Fitting a nanobody to a helical surface of a YlbF family regulator

The site on this YlbF family regulator from Chloroflexota posed a problem of mixed chemistry. Its helices and an adjoining loop placed glutamates and an arginine among methionine, leucine and aromatic side chains, so a binder had to cover greasy surface without stranding charges away from water. Every structure and verdict on binding here came from prediction, not measurement.

Target sequence: MAHEVLDRAHLEAMLVRLVPGQTPEKALARLLLEEAQRRLIRYRKMDRDFRQKYQVPFETFRERMLEMALSFEEEQDYFDWEMAVTGIEEMLKAIEELGSFDLL

Starting nanobody: QVQLVESGGGLVQAGGSLRLSCAASGSISGGPKMGWYRQAPGKQRELVATITRSGSTNYADSVKGRFTISRDNAKNTVYLQMNSLKPEDTAVYYCRHIVLEGRGTKIYWGQGTQVTVSS

This is the structural model for those sequences.
Amino acid sequence: MAHEVLDRAHLEAMLVRLVPGQTPEKALARLLLEEAQRRLIRYRKMDRDFRQKYQVPFETFRERMLEMALSFEEEQDYFDWEMAVTGIEEMLKAIEELGSFDLL
Amino acid sequence: QVQLVESGGGLVQAGGSLRLSCAASGSISGGPKMGWYRQAPGKQRELVATITRSGSTNYADSVKGRFTISRDNAKNTVYLQMNSLKPEDTAVYYCRHIVLEGRGTKIYWGQGTQVTVSS
């Protein structure tokens, strides 16, 4: 019943069970796509929240990072905001790439 | 590669002064935001002072009026003038630079210089 050692065959069978009607490769790609979409939503929310907090675009806040004496909270917010902005770009690329496997 | 090298630490009596320097080895573009942090044994690293590219400064409350941060942009060097030193100022002092690189940022830390203030 339960498989005691994880191997490729067992992993592939689990992938097909979780995403029925797909090859193991396409099942994995779909799960990765869903994770990328969830992360994209989170990063977009962070970006919107920081934009609302600071009332400027990220690029303006980035320029302030070197020119203004920011508080510790503001410096931490900068690095979190930078992570969100770069994360949006990375997730969009991953979503595009993973979507192309469905066409092949 | 950028390396930050601190100097000017040492042993000093309470009430004395020290001047720390931090020079970048290597090329740093864009005029970094510079700063000093310190860490006493068993404690978290804490902010001491920062100075922006344009010269605006920020100081921890515990050092205001006693410490002065300055920079020499031609030498890519940041200084910390420490006056009226107290035993509580004993720590390893670290130089930090924040640099914009591409669309992101990079933080550079020095290896640290020991400052010991005896009573």
């Amino acid at each position: 019943m339960a498989h005691e050692v994880l191997d490729r065959a067992h992993l592939e069978a689990m992938l097909v069970r979780l995403v029925p009607g797909q090859t193991p490769e396409k099942a994995l790609a779909r799960l990765l796509l869903e994770e990328a979409q969830r992360r994209l939503i989170r990063y977009r929310k962070m970006d919107r929240d920081f934009r609302q907090k600071y009332q400027v675009p990220f690029e303006t806040f980035r320029e302030r990072m070197l020119e203004m004496a920011l508080s510790f909270e503001e410096e931490q917010d900068y690095f979190d905001w930078e992570m969100a902005v770069t994360g949006i770009e990375e997730m969009l690329k991953a979503i595009e790439e993973l979507g192309s496997f469905d066409l092949l | 590669q950028v390396q930050l090298v601190e100097s000017g630490g040492g042993l000093v009596q309470a009430g004395g002064s020290l001047r720390l320097s931090c020079a970048a080895s290597g090329s740093i573009s864009g005029g970094p935001k510079m700063g000093w942090y310190r860490q006493a044994p068993g404690k978290q690293r804490e902010l001491v002072a920062t100075i922006t590219r344009s010269g605006s400064t920020n100081y921890a409350d515990s050092v205001k009026g006693r410490f002065t941060i300055s920079r020499d942009n031609a030498k890519n060097t940041v200084y910390l003038q420490m006056n009226s030193l107290k035993p509580e100022d004993t720590a390893v002092y670290y130089c930090r630079h924040i640099v914009l690189e591409g669309r992101g940022t990079k933080i550079y830390w020095g290896q640290g210089t020991q400052v010991t203030v005896s009573s």

Numbering runs sequentially along each chain, not by an antibody scheme. Replaced residues are always the binder's, and their contact partners the target's. Each variant was compared with the parent, the best design up to that point.

The first variant carried R103->F and T105->L in CDR3. R103 had formed a salt bridge with target E89, while T105 had hydrogen-bonded to E82 and rested on Y78. It ranked far higher and became the parent. F103 lay against target F58, V85 and T86, and L105 against R62, M65, L66, Y78 and F79, with the backbone hydrogen bonds at both positions preserved. Burying this largely nonpolar surface probably outweighed the lost polar contacts.

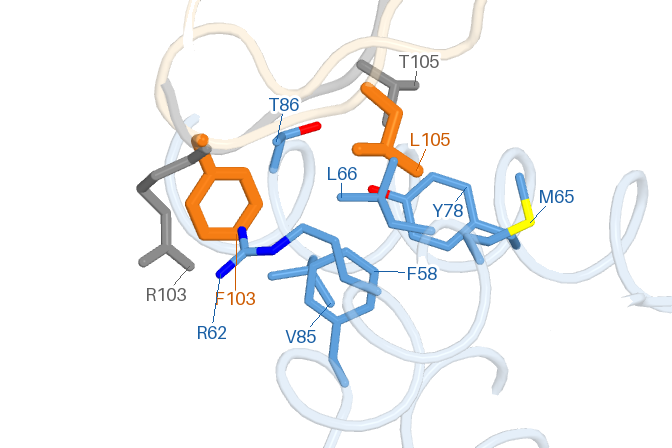
R103->F and T105->L near target F58, M65, L66 and Y78, with old side chains gray, new ones orange and the target's blue. Here and below, any dashes link polar atoms that lie close in one sampled model; the description keeps to bonds found in a majority of the models.

Next came N58->I in CDR2, where asparagine had touched target A69, and I98->L in CDR3, where isoleucine had only grazed M65, L66 and E75. The pair was predicted to improve binding and was kept. I58 covered both M68 and A69, L98 settled on M65, and the binder's framework Y37 met target F72. Either replacement could have helped through closer hydrophobic fit.

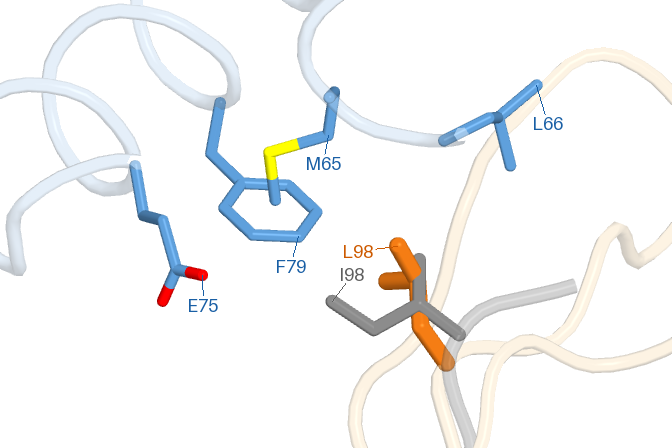
I98->L beside target M65, L66, E75 and F79.

R96->Y and G104->K, both in CDR3, replaced an arginine paired with target E75 and a glycine that brushed R62 and E82. This variant scored below the parent and was dropped. K104 reached E82 and T86, but Y96 scarcely met E75, making the lost salt bridge a plausible cost.

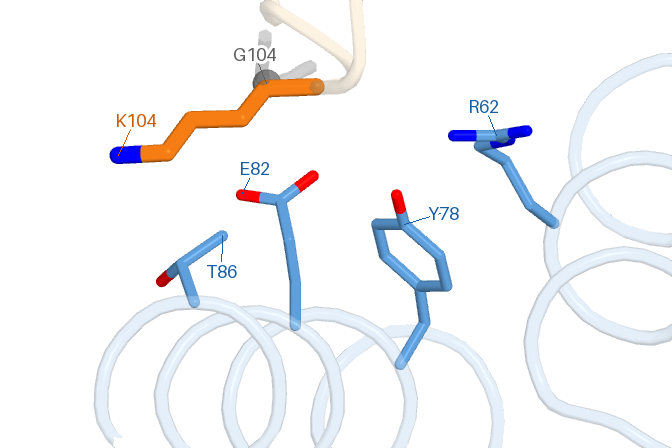
G104->K near target R62, E82 and T86.

R96->N, at the same salt bridge, was combined with L105->K, where leucine had lain on target M65, L66, Y78 and F79. The result ranked far lower, with no reliable bound arrangement. Losing a charge partner and putting lysine into a greasy patch could each have contributed.

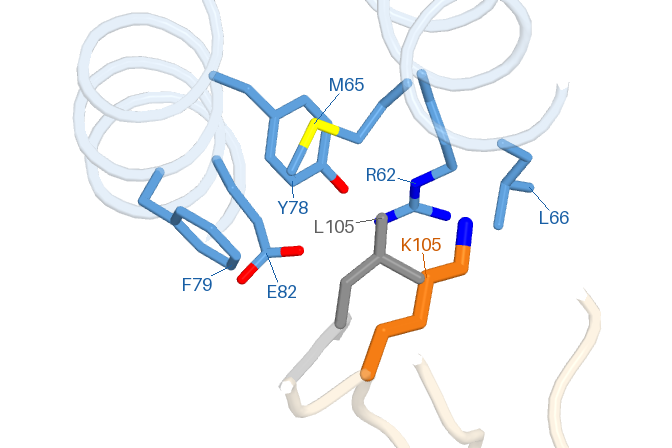
L105->K overlaid on the parent's pose, near target M65, L66, Y78 and F79.

Another variant joined R96->H, again replacing the partner of target E75, with F103->L, whose backbone had bonded to R62. It scored far below the parent and could not be placed confidently. Histidine, shorter and mostly neutral, was probably a poor stand-in for arginine, though leucine may have shared the blame.

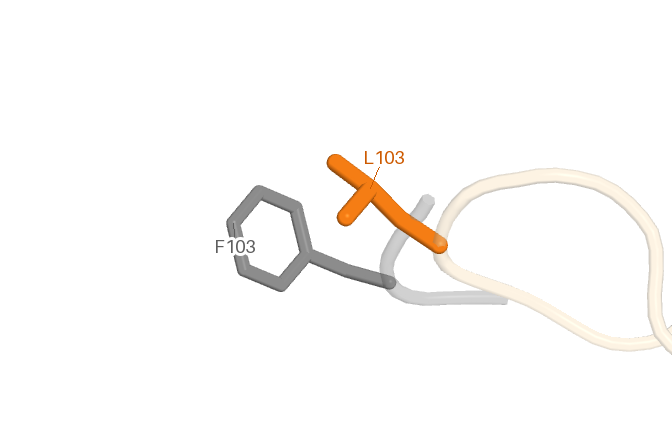
F103->L, with no target residue near enough to draw.

S56->R altered a CDR2 serine with no consistent partner, and G104->F the glycine skimming target R62 and E82. The variant ranked higher and took over as parent. R56 hydrogen-bonded to the backbone of E67, while F104 lay across E82 and T86. Each filled a little-used position, so the credit could not be divided.

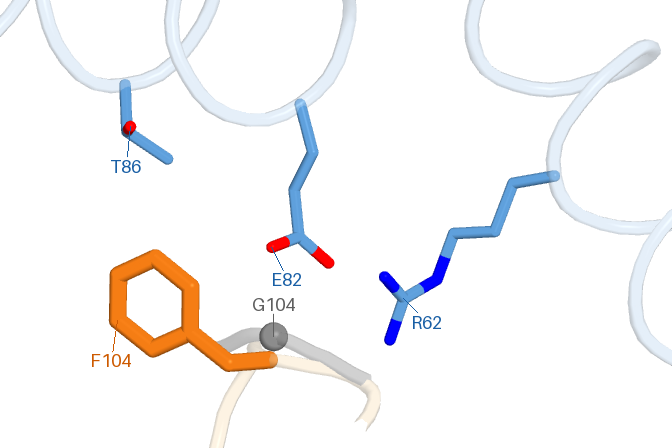
G104->F near target R62, E82 and T86.

F103->R and L105->T restored the starting residues, replacing a ring on target F58 and T86 and a leucine among R62, M65, L66 and Y78. This was predicted to impair binding greatly, so the parent stayed. The E89 salt bridge returned and T105 hydrogen-bonded to Y78 and E82, but these apparently could not make up for the lost hydrophobic cover.

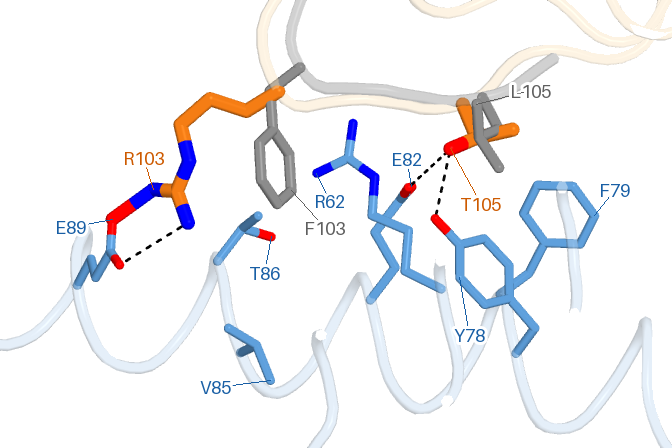
F103->R and L105->T near target Y78, E82, T86 and E89.

R56->G removed the side chain bonded to target E67's backbone, and L105->P changed the leucine whose own backbone bonded to E82. The variant fell far below the parent in score. The binder shifted, G56 found no steady partner, and P105 touched only L66 and Y78. Proline has no amide hydrogen to donate, which likely explained the missing E82 bond.

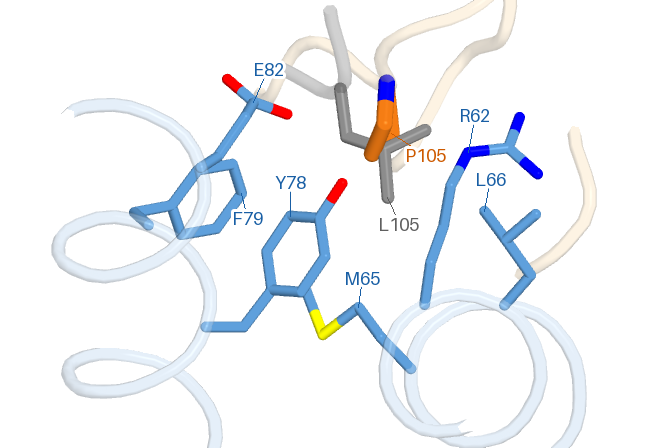
L105->P near target M65, L66, Y78 and E82.

In CDR1, K33->F replaced a lysine that lay on target L66 and bonded to the backbone of M65 and M68. It came with S54->N in CDR2, where serine had bonded to E67. Together they ranked far lower, and no trustworthy complex emerged. A phenyl ring cannot donate hydrogen bonds to backbone carbonyls, and asparagine may have crowded E67.

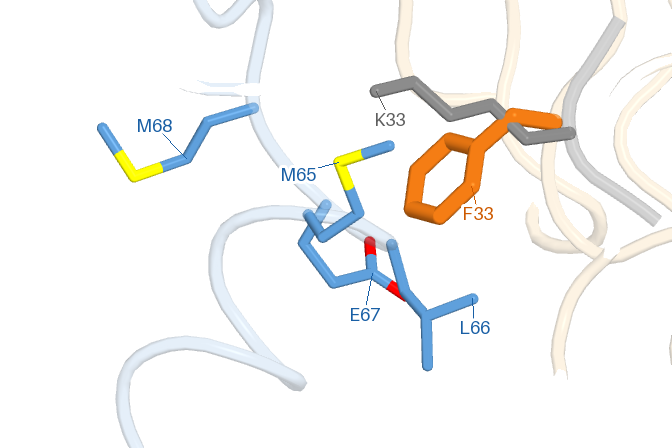
K33->F overlaid on the parent's pose, beside target M65, L66, E67 and M68.

L98->Y and F104->Y put tyrosines where leucine had touched target M65 and phenylalanine had covered E82 and T86. A large impairment of binding was predicted. Both kept those contacts, and Y98 added a hydrogen bond to E75, but binder R53 lost its backbone bond to L66 and binder L105 left R62. The extra bulk may have unsettled neighbouring contacts.

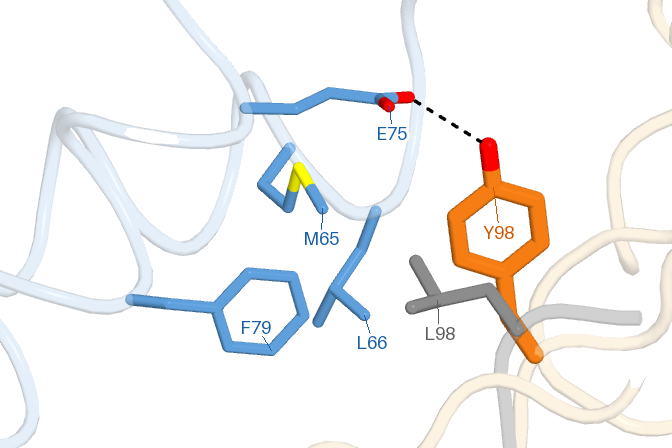
L98->Y beside target M65, L66, E75 and F79.

T52->W changed a CDR2 threonine that touched and hydrogen-bonded to target E67, while L98->N changed the leucine on M65. The variant scored far below the parent and lacked a dependable pose. Tryptophan was perhaps too large for its place, and asparagine too polar for methionine.

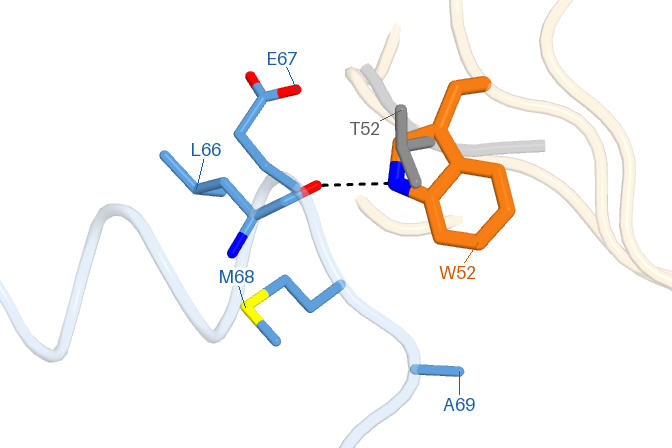
T52->W near target L66, E67, M68 and A69.

L98->F and L105->V replaced the leucine on target M65 and the one spanning R62, M65, L66 and Y78. This pair ranked lower and was not kept. F98 touched M65 and E75, while V105 held R62, Y78 and F79 but lost M65 and L66. Valine seemed too short to span the patch, although the ring at 98 may also have mattered.

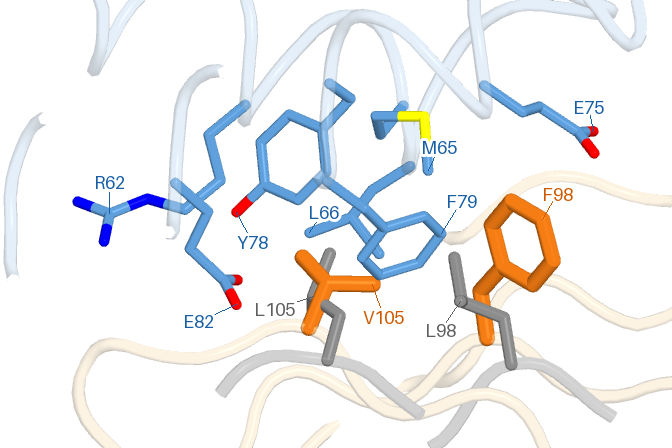
L98->F and L105->V among target M65, L66, E75, Y78 and F79.

L98->Y, at the M65 contact, reappeared with F103->Q, which removed the ring from target F58 and T86. The score dropped far below the parent's. Y98 again bonded to E75, but Q103 kept only the backbone bond to R62, and binder F104 left T86. Lost nonpolar cover was a likely cause, though Y98 had already featured in a poor variant.

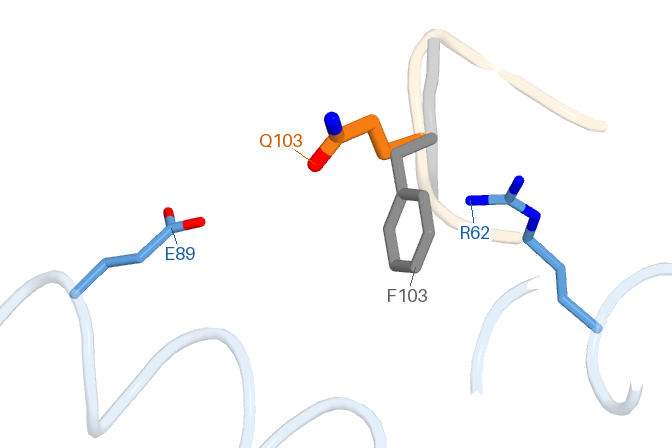
F103->Q near target R62 and E89, with the parent overlaid on the new pose.

R53->S replaced a CDR2 arginine that rested on target L66 and bonded to it backbone to backbone, and E101->R a CDR3 glutamate without a steady partner. Predicted binding was essentially unchanged, and the parent was retained. S53 merely brushed E67 and R101 found no lasting contact, suggesting that neither original side chain was critical.

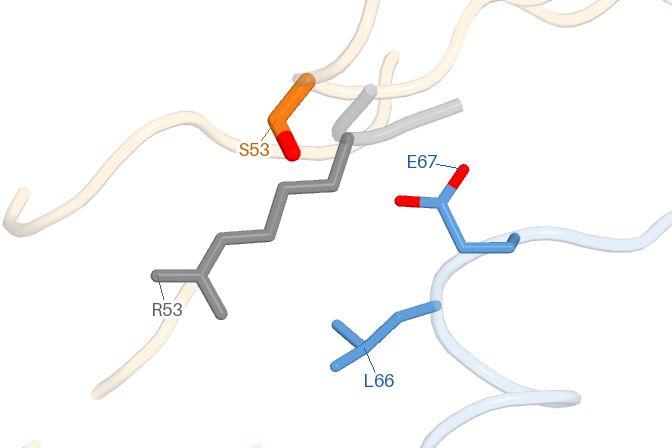
R53->S beside target L66 and E67.

In CDR3, L105->Y enlarged the residue among target R62, M65, L66 and Y78, and I107->V shortened the one on F79. The variant ranked far lower. Both retained their partners, and binder L98 even gained F79, so the contacts did not explain the result.

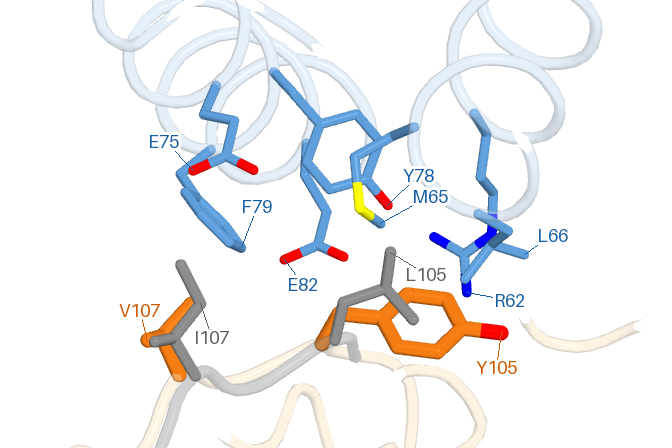
L105->Y and I107->V near target M65, L66, Y78 and F79.

I58->W and F104->N replaced the isoleucine on target M68 and A69 and the ring on E82 and T86. They were predicted to impair binding severely. W58 touched only A69 and N104 only E82, while binder K33, T52 and R53 lost contacts with L66 or E67. Tryptophan may have pried this edge loose while asparagine covered too little.

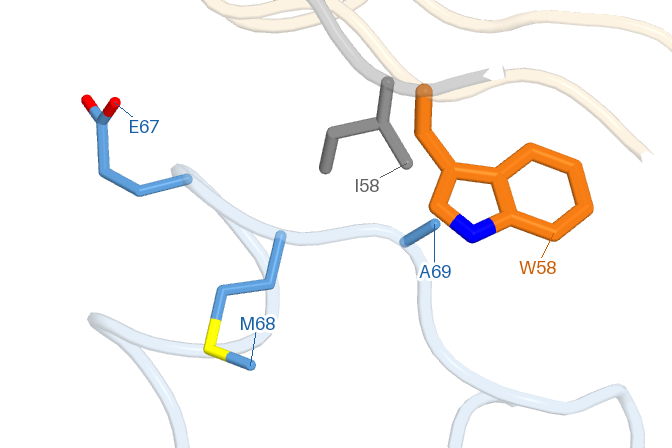
I58->W beside target E67, M68 and A69.

The best design was therefore the parent carrying S56->R, N58->I, I98->L, R103->F, G104->F and T105->L. It ranked far higher than the start, with a confidently predicted interface.

Final nanobody: QVQLVESGGGLVQAGGSLRLSCAASGSISGGPKMGWYRQAPGKQRELVATITRSGRTIYADSVKGRFTISRDNAKNTVYLQMNSLKPEDTAVYYCRHLVLEGFFLKIYWGQGTQVTVSS

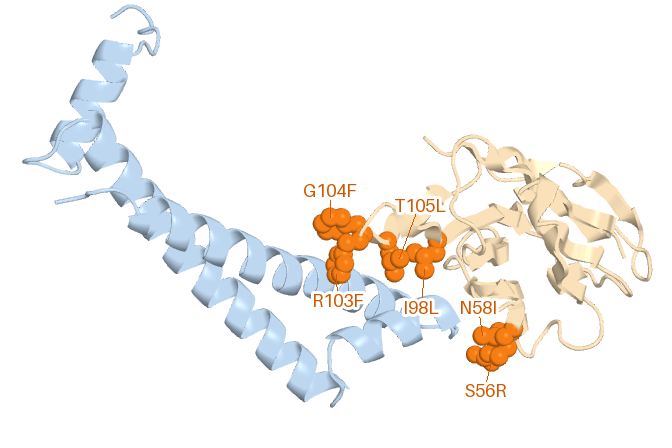
The final complex, with the target pale blue, the binder pale orange and side chains differing from the start as orange spheres.

Because replacements came in pairs, preferences at single positions remained inferences. The predictions favored a hydrophobic CDR3: phenylalanine at 103 over target F58 and T86, phenylalanine at 104 over E82 and T86, leucine at 105 among R62, M65, L66 and Y78, leucine at 98 on M65, and isoleucine at 107 on F79. Binder I58 and Y37 extended this cover to target M68, A69 and F72.

Around that core, the predictions favored precise polar partners: binder R96 for target E75, K33 for the backbone of M65 and M68, and T52, S54 and R56 for E67. Positions 53 and 101 appeared tolerant. The changes to avoid were those found in lower-ranking variants: losing R96 or K33, polar residues at 103, anything shorter, charged or aromatic at 105, proline there, and bulky rings at 52, 58 or 98.